User: How does a small, water-soluble protein grip a membrane protein? Oily side chains reward burial but do little to fix an orientation, while polar ones need partners to replace the water they lose. My target is an outer membrane protein beta-barrel domain-containing protein from Sphingobacterium, and the binder is a 92-residue minibinder.

Target: MKKIIFIVLVSLISLEGYGQENMQKKSEIRVGYGLIPVQEIGTMLGEGIFMGLLGREVEHSSGTGTFTAGYSRNLNKRLSIGIDGFYGKNTVSYKDDLGDSKWNVFGGLLNMQYSYLNKIKLKLYGKGGLGYAKFNNRQKEDRASFGALSYQFTPIAIRYGNKIGVYGEFGFGYLGIANVGISLKL

Starting binder: SEAAERAAALFPEGWAYLFENARLAHEQRDEGRIPPDWPEFNAEQREHIERFKRELGGRSAAAGLMIHALRQHIKYVERLVAERREEEARRQ

Folding the sequences together gives this model.
């Protein structure tokens, strides 16, 4: 295990070693916001259904959506690999006095992006990712947590801009059905 | 619904316990009292929930949410039973 990780790290460093002025334009960082992430639907709808079976009446439910940040690097003109992180909160309020259910979900995923079109100021691409998320819940003094696999499937996405750009990603998963934000090429 | 079907396929006794306890909770709300024969959650029922958590937890958010809801239900029922026992003790 440790030897394999070391070999991977040395290989990645070696890929960055020479010709790096042109290669620096091949990295990208992003910050964004996702609408209707699957974990928000799951916590709000899933808890509401289950507690309804127990006779508790939901008064209100709300969520933040998901805040995202990412880093990616071009492997060639078509392919990129990267990581995304996500964080969001939501609350399910009940009419009784047994306490509101508060959720915090965060995690990350490894992604791969494929460019359908890659022009200087316009990129059309698809994206997929897999990773892990931690779900945390608090209700009054009671706390619970569990983990789950995270994922994203984004068949269509667009980025517009040169060094600084805006992007929109449309699909399904932990980054949301729609994710919009800004990016910076390095 | 798909998560519920997967859970039912892996843990049918858990579904039976869930529905029975939901029925008892509804009776308590409708009649304004805890039934005299309210079943306590025994070690076997708790072990079924922990087994369910081990087999499905960490893989699926739906399974994690179901396990969370089952645990909250157990705590709610235990609180109601405790309150009833205190009420009965005060009358004597």
């Amino acid at each position: 295990m440790k030897k394999i990780i070391f070999i991977v790290l040395v290989s990645l460093i070696s890929l960055e070693g020479y010709g790096q002025e042109n290669m620096q334009k091949k990295s990208e960082i992003r910050v964004g916001y996702g609408l209707i992430p699957v974990q928000e639907i799951g916590t709000m709808l899933g808890e509401g259904i289950f507690m309804g079976l127990l006779g508790r009446e939901v008064e209100h439910s709300s969520g933040t959506g998901t805040f995202t940040a990412g880093y990616s690097r071009n492997l060639n003109k078509r392919l990129s690999i990267g990581i995304d992180g996500f964080y969001g909160k939501n609350t399910v309020s009940y009419k009784d006095d047994l306490g509101d259910s508060k959720w915090n979900v965060f995690g990350g995923l490894l992604n791969m992006q494929y460019s359908y079109l890659n022009k200087i100021k316009l990129k059309l691409y698809g994206k997929g990712g897999l990773g892990y998320a931690k779900f945390n819940n608090r209700q009054k003094e009671d706390r619970a947590s569990f983990g789950a696999l995270s994922y994203q499937f984004t068949p269509i996405a667009i980025r517009y801009g040169n060094k600084i750009g805006v992007y929109g990603e449309f699909g399904f998963g932990y980054l949301g059905i729609a994710n919009v934000g800004i990016s910076l090429k390095l | 619904s798909e998560a519920a079907e997967r859970a039912a396929a892996l843990f049918p006794e858990g579904w039976a316990y869930l529905f029975e306890n939901a029925r008892l909770a509804h009776e308590q709300r409708d009649e304004g009292r805890i039934p005299p024969d309210w079943p306590e959650f025994n070690a076997e029922q708790r072990e079924h929930i922990e087994r369910f958590k081990r087999e499905l937890g960490g893989r699926s958010a739906a399974a994690g949410l179901m396990i969370h809801a089952l645990r909250q239900h157990i705590k709610y029922v235990e609180r109601l039973v405790a309150e009833r026992r205190e009420e009965e003790a005060r009358r004597q």

Advisor: Every structure and binding outcome here is computed, not measured. The starting binder has no dependable placement on the target. It is the first parent, and a candidate replaces the parent only if it is predicted to bind better.

User: Does the binder bind the target better with L18N in helix 1, R59N in a loop and Q72L in helix 3?

Advisor: No, it is predicted to bind worse. The substitutions remove a greasy side chain and a positive charge while adding a leucine elsewhere. Neither parent nor candidate docks convincingly, so contacts cannot explain the decline.

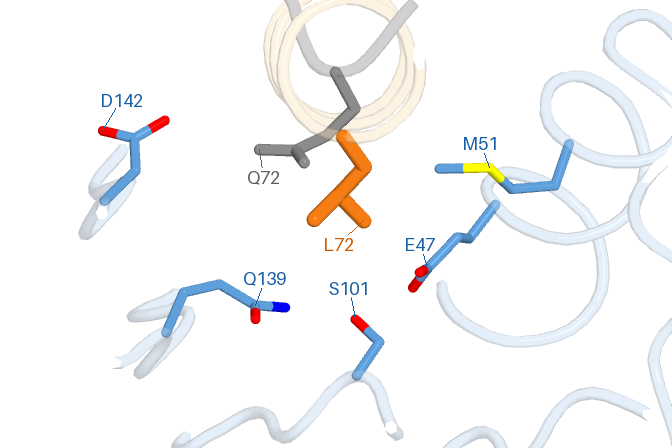
Q72L near target E47, M51, Q139 and D142, with the old side chain gray, the new one orange and target residues blue. Throughout, dashed lines are the polar contacts of just the one model drawn; a bond that most other predictions lack is treated as absent in the text.

User: Is binding worse or better with L18Y, L65Y and K75I?

Advisor: Neither; predicted binding is about the same, although this candidate does find a defined position. Binder Y18 lies against target F50, L53 and L54 and hydrogen-bonds to the F50 backbone. On helix 3, binder Y65 hydrogen-bonds to target T43 and meets G46, E47, F50, W103 and F146, while binder I75 only grazes target E141. Tyrosine offers both a ring and a hydroxyl, but these plausible contacts bring no clear gain, and the parent stays.

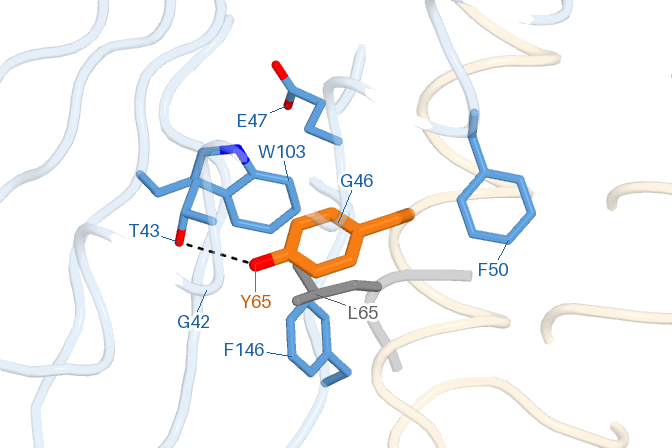
L65Y among target T43, E47, F50, W103 and F146.

User: Estimate whether L18E with M66R improves, impairs or maintains binding.

Advisor: It likely impairs binding. Hydrophobic residues on helices 1 and 3 become charged, which generally makes them costlier to bury. With no reliable complex, that explanation is only a guess.

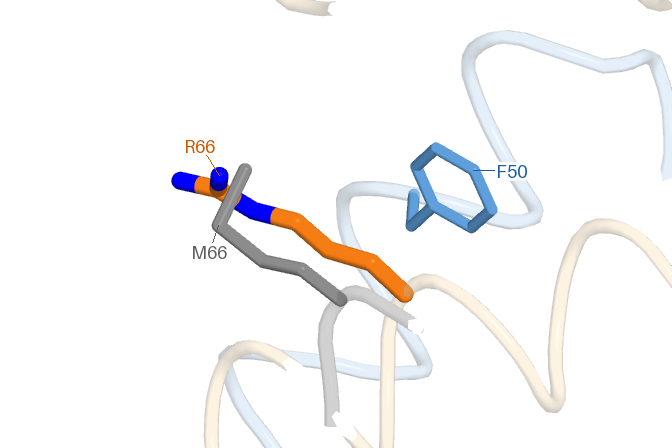
M66R beside target F50.

User: Does L18K with A61F help?

Advisor: No, modelled binding is worse. Helix 1 gains a positive charge, and helix 3 gains a bulky ring in place of a methyl group. The binder remains unplaced, so neither can be singled out.

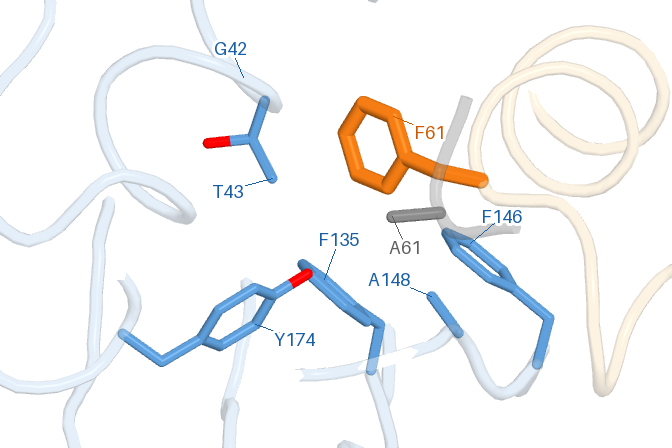
A61F near target T43, F135, F146 and Y174.

User: Is binding worse or better with L18M and L65Q?

Advisor: Worse, by prediction. Methionine keeps position 18 hydrophobic, while glutamine makes position 65 polar. Lost greasy surface on helix 3 may matter, but there are no trustworthy contacts to check.

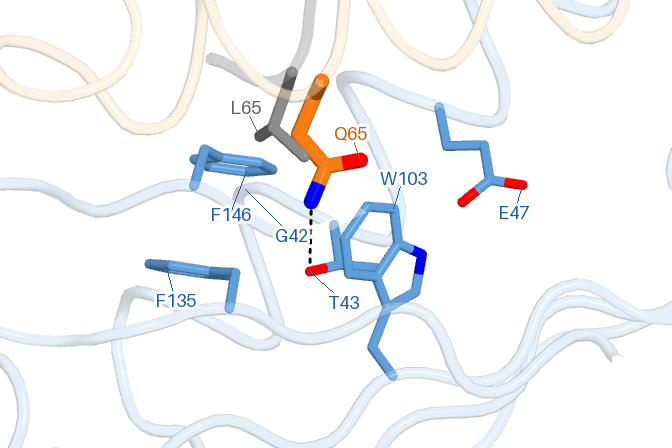
L65Q near target T43, W103, F135 and F146.

User: What would you expect from A61E with L70V, both on helix 3?

Advisor: They likely impair binding. Glutamate adds a charge, and valine is shorter than leucine and less comfortable in a helix. The model again settles on no binding position.

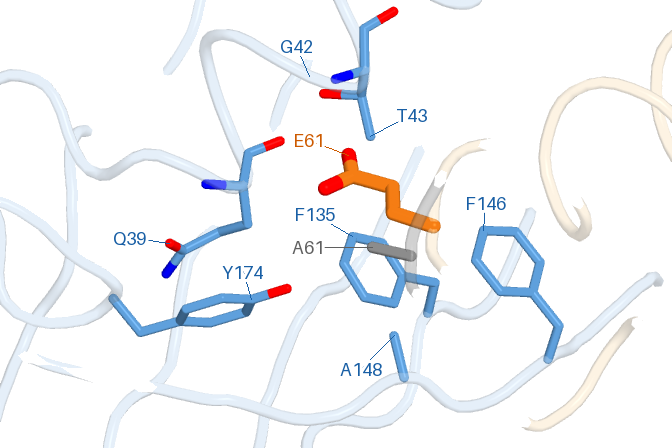
A61E near target Q39, T43, F135 and F146.

User: Does the binder do better with A69V and K75R?

Advisor: No, it is expected to do worse. Both sit on helix 3, where valine adds branched bulk and arginine keeps the positive charge. Docking is too uncertain to show why these modest changes hurt.

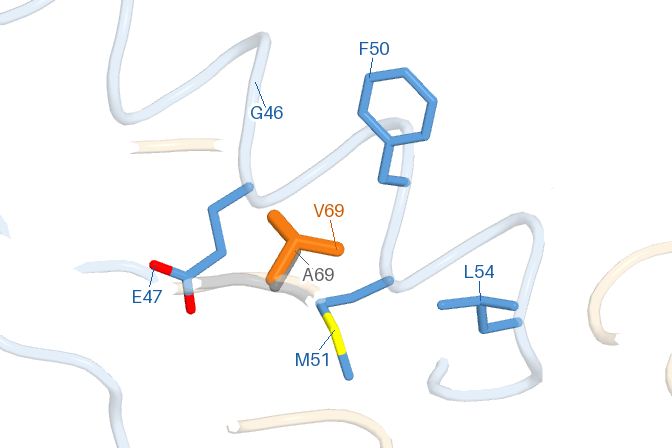
A69V near target E47, F50, M51 and L54.

User: Worse or better with L18F, A22Q and A69R?

Advisor: Worse in the prediction. All three side chains grow, two on helix 1 and one on helix 3. Crowding is conceivable, but no credible interface emerges to confirm it.

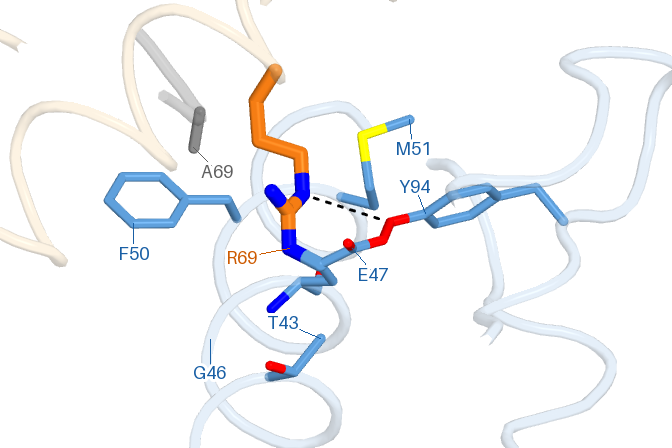
A69R near target T43, E47, F50 and Y94.

User: How would you judge A25N, G58S and H68F?

Advisor: They likely impair binding. Helix 1 gains an amide, the loop loses a flexible glycine, and a ring on helix 3 loses its ability to hydrogen-bond. The placement is still unresolved, and so is the cause.

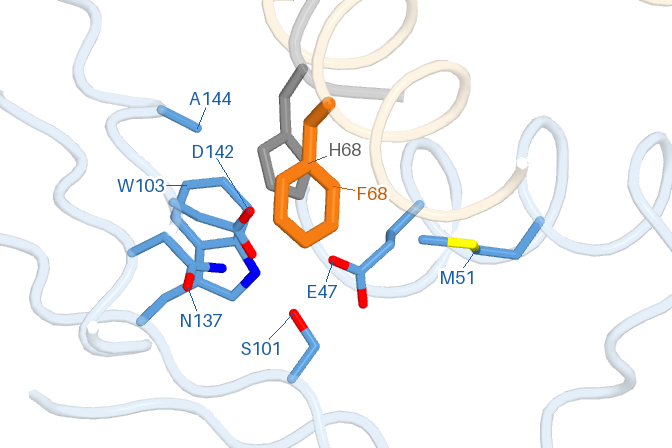
H68F near target E47, W103, N137 and D142.

User: Is the binder any better with G64I and H68M?

Advisor: No, computed binding is worse. Both make helix 3 greasier, yet the binder still finds no definite site. Extra hydrophobic surface is apparently not enough by itself.

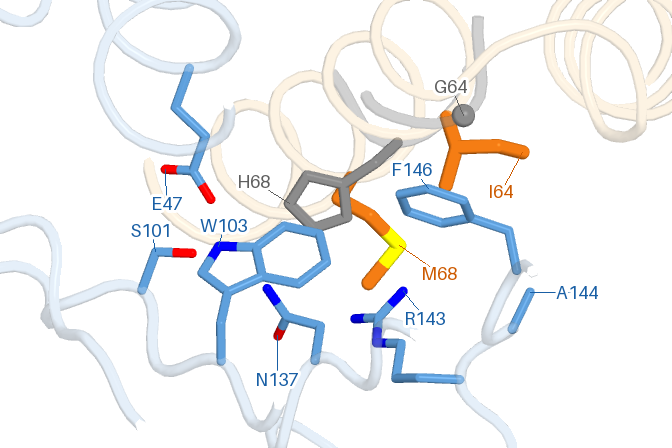
G64I and H68M near target W103, N137 and F146.

User: Is binding worse or better with A25V on helix 1 and H73N on helix 3?

Advisor: Predicted binding is far better. Where the parent has no settled position, binder V25 and N73 now both rest against target L54. Valine extends a hydrophobic surface toward that leucine, and asparagine takes less room than histidine, so the two helices may fit around it more closely. The credit belongs to the pair, and this candidate becomes the parent.

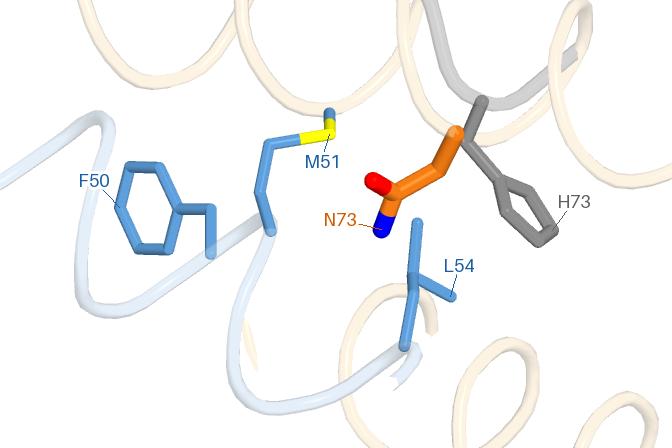
H73N beside target F50, M51 and L54.

User: Estimate the effect of L18M, Q28L and R59I on this parent.

Advisor: They likely impair binding severely. In the parent, binder L18 touches target F50, binder Q28 on helix 1 has no lasting partner, and binder R59 forms a backbone-to-backbone hydrogen bond with target L149. The candidate loses its defined placement altogether. Isoleucine could in principle make the same bond, but its branching might disfavor the loop shape required.

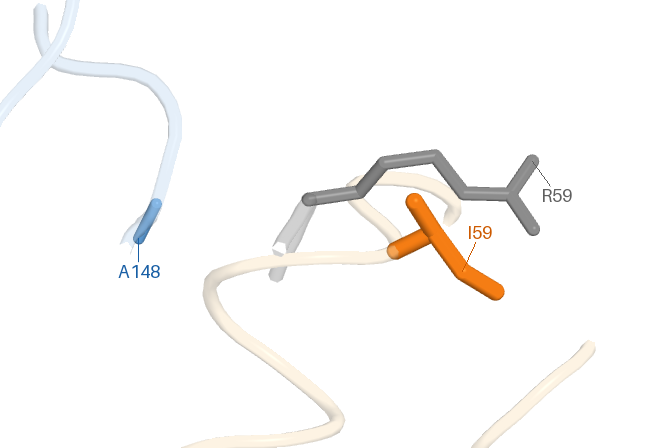
R59I near target A148, with the candidate overlaid on the parent's pose.

User: Does binding improve with the loop substitutions G32L and R59I?

Advisor: No, it is predicted to be far worse. Binder G32 has no persistent contact to lose, but the bond from binder R59 to target L149 can no longer be traced, because the docking becomes unreliable. R59I is common to this candidate and the previous one, which makes it a suspect. It never appears alone, however, and replacing a loop glycine could also disturb the fold.

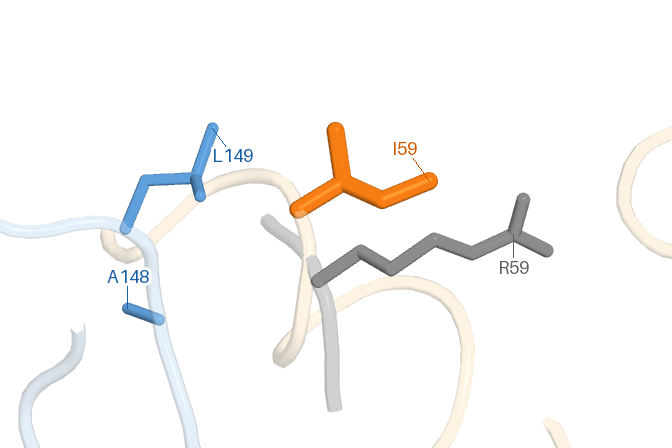
R59I beside target A148 and L149.

User: Is it worse or better with W15F, F52L and A69G?

Advisor: Better, according to the model. In the parent, binder W15 on helix 1 and A69 on helix 3 both press against target F50. Afterward, F15 only brushes target I49, and G69 only brushes F50. Binder position 52, on helix 2, stays clear of the target throughout. Lighter contact does not obviously explain a gain, though smaller side chains may let F50 sit more comfortably between the helices. All three carry forward into the new parent.

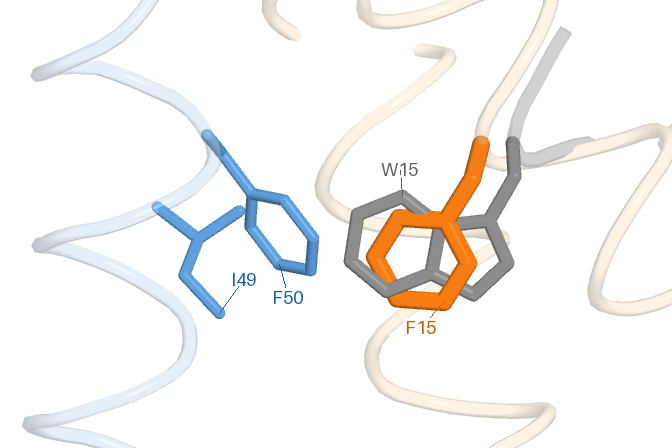
W15F beside target I49 and F50.

User: What do you expect from L18M with F41V?

Advisor: They likely improve binding. Binder L18 reaches only target F50, whereas M18 spreads across I49, F50 and L53. A flexible, unbranched methionine plausibly suits this uneven greasy patch. Binder position 41, on helix 2, is off the interface before and after, and binder Q72 gains a hydrogen bond to target Q139.

L18M also appears in two earlier candidates that fare worse, so any benefit seems to depend on the rest of the sequence, and F41V may contribute indirectly. Both substitutions are kept.

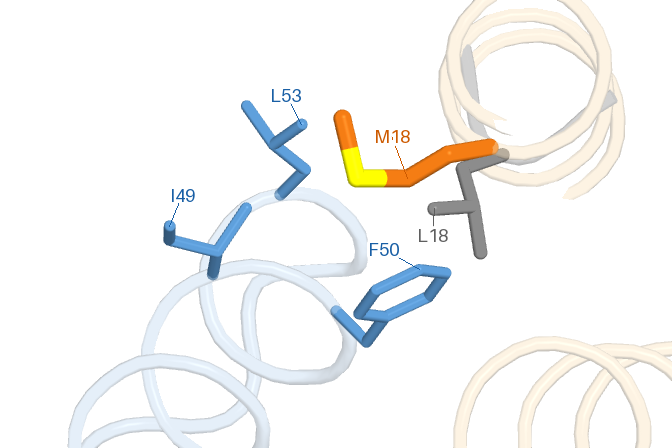
L18M beside target I49, F50 and L53.

User: Does the binder bind better with H68L and L70E?

Advisor: No, predicted binding is far worse. In the parent, binder H68 lies against target W103 and N137, and binder L70 against target F50. The candidate no longer holds a defined position. Leucine lacks the polar ring that may suit those mixed neighbors, and glutamate would bring a charge to a hydrophobic contact. Either could be responsible, and the parent stays.

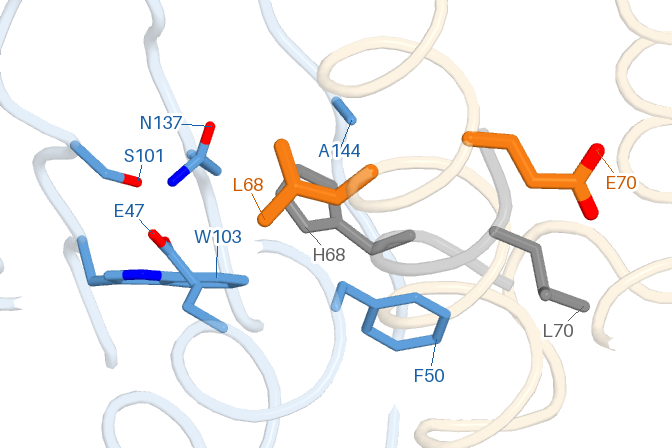
H68L and L70E near target F50, W103 and N137.

User: Which design comes out best overall?

Advisor: The one carrying W15F, L18M, A25V, F41V, F52L, A69G and H73N. It is predicted to bind far better than the start, with a confidently modelled interface.

Final binder: SEAAERAAALFPEGFAYMFENARLVHEQRDEGRIPPDWPEVNAEQREHIERLKRELGGRSAAAGLMIHGLRQNIKYVERLVAERREEEARRQ

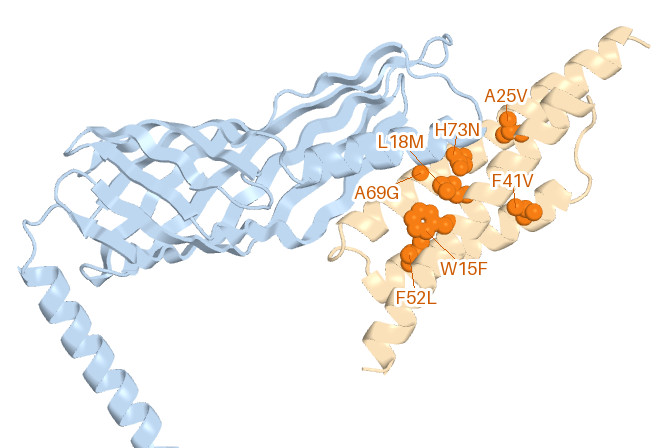
The final complex, with the target pale blue, the binder pale orange and side chains that differ from the start as orange spheres.

User: What does this target want from a binder?

Advisor: The predictions favor hydrophobic cover for its helical patch of I49, F50, L53 and L54. Binder M18, M66 and L70 meet F50, binder F19 and A22 meet L53, and binder V25, N73 and Y76 surround L54. Compact residues are favored at 25, 69 and 73. Binder H26 and R29 add hydrogen bonds to the backbone of target L53 and L54.

Along the target's strands, the model pairs a small binder A61 with F135, a hydrophobic binder L65 with W103 and F146, and the polar ring of binder H68 with W103 and N137. Binder Q72 hydrogen-bonds to target Q139, and binder K75 forms a salt bridge with target D142. The backbones of binder G58 and R59 hydrogen-bond to target Y132 and L149.

The predictions discourage charges at binder positions 18, 61, 66 and 70, added bulk at 69, purely hydrophobic replacements for H68, and changes to the loop at 58 and 59. Each warning comes from substitutions made in combination, so it is a guide to the expected fit rather than a rule for a single residue.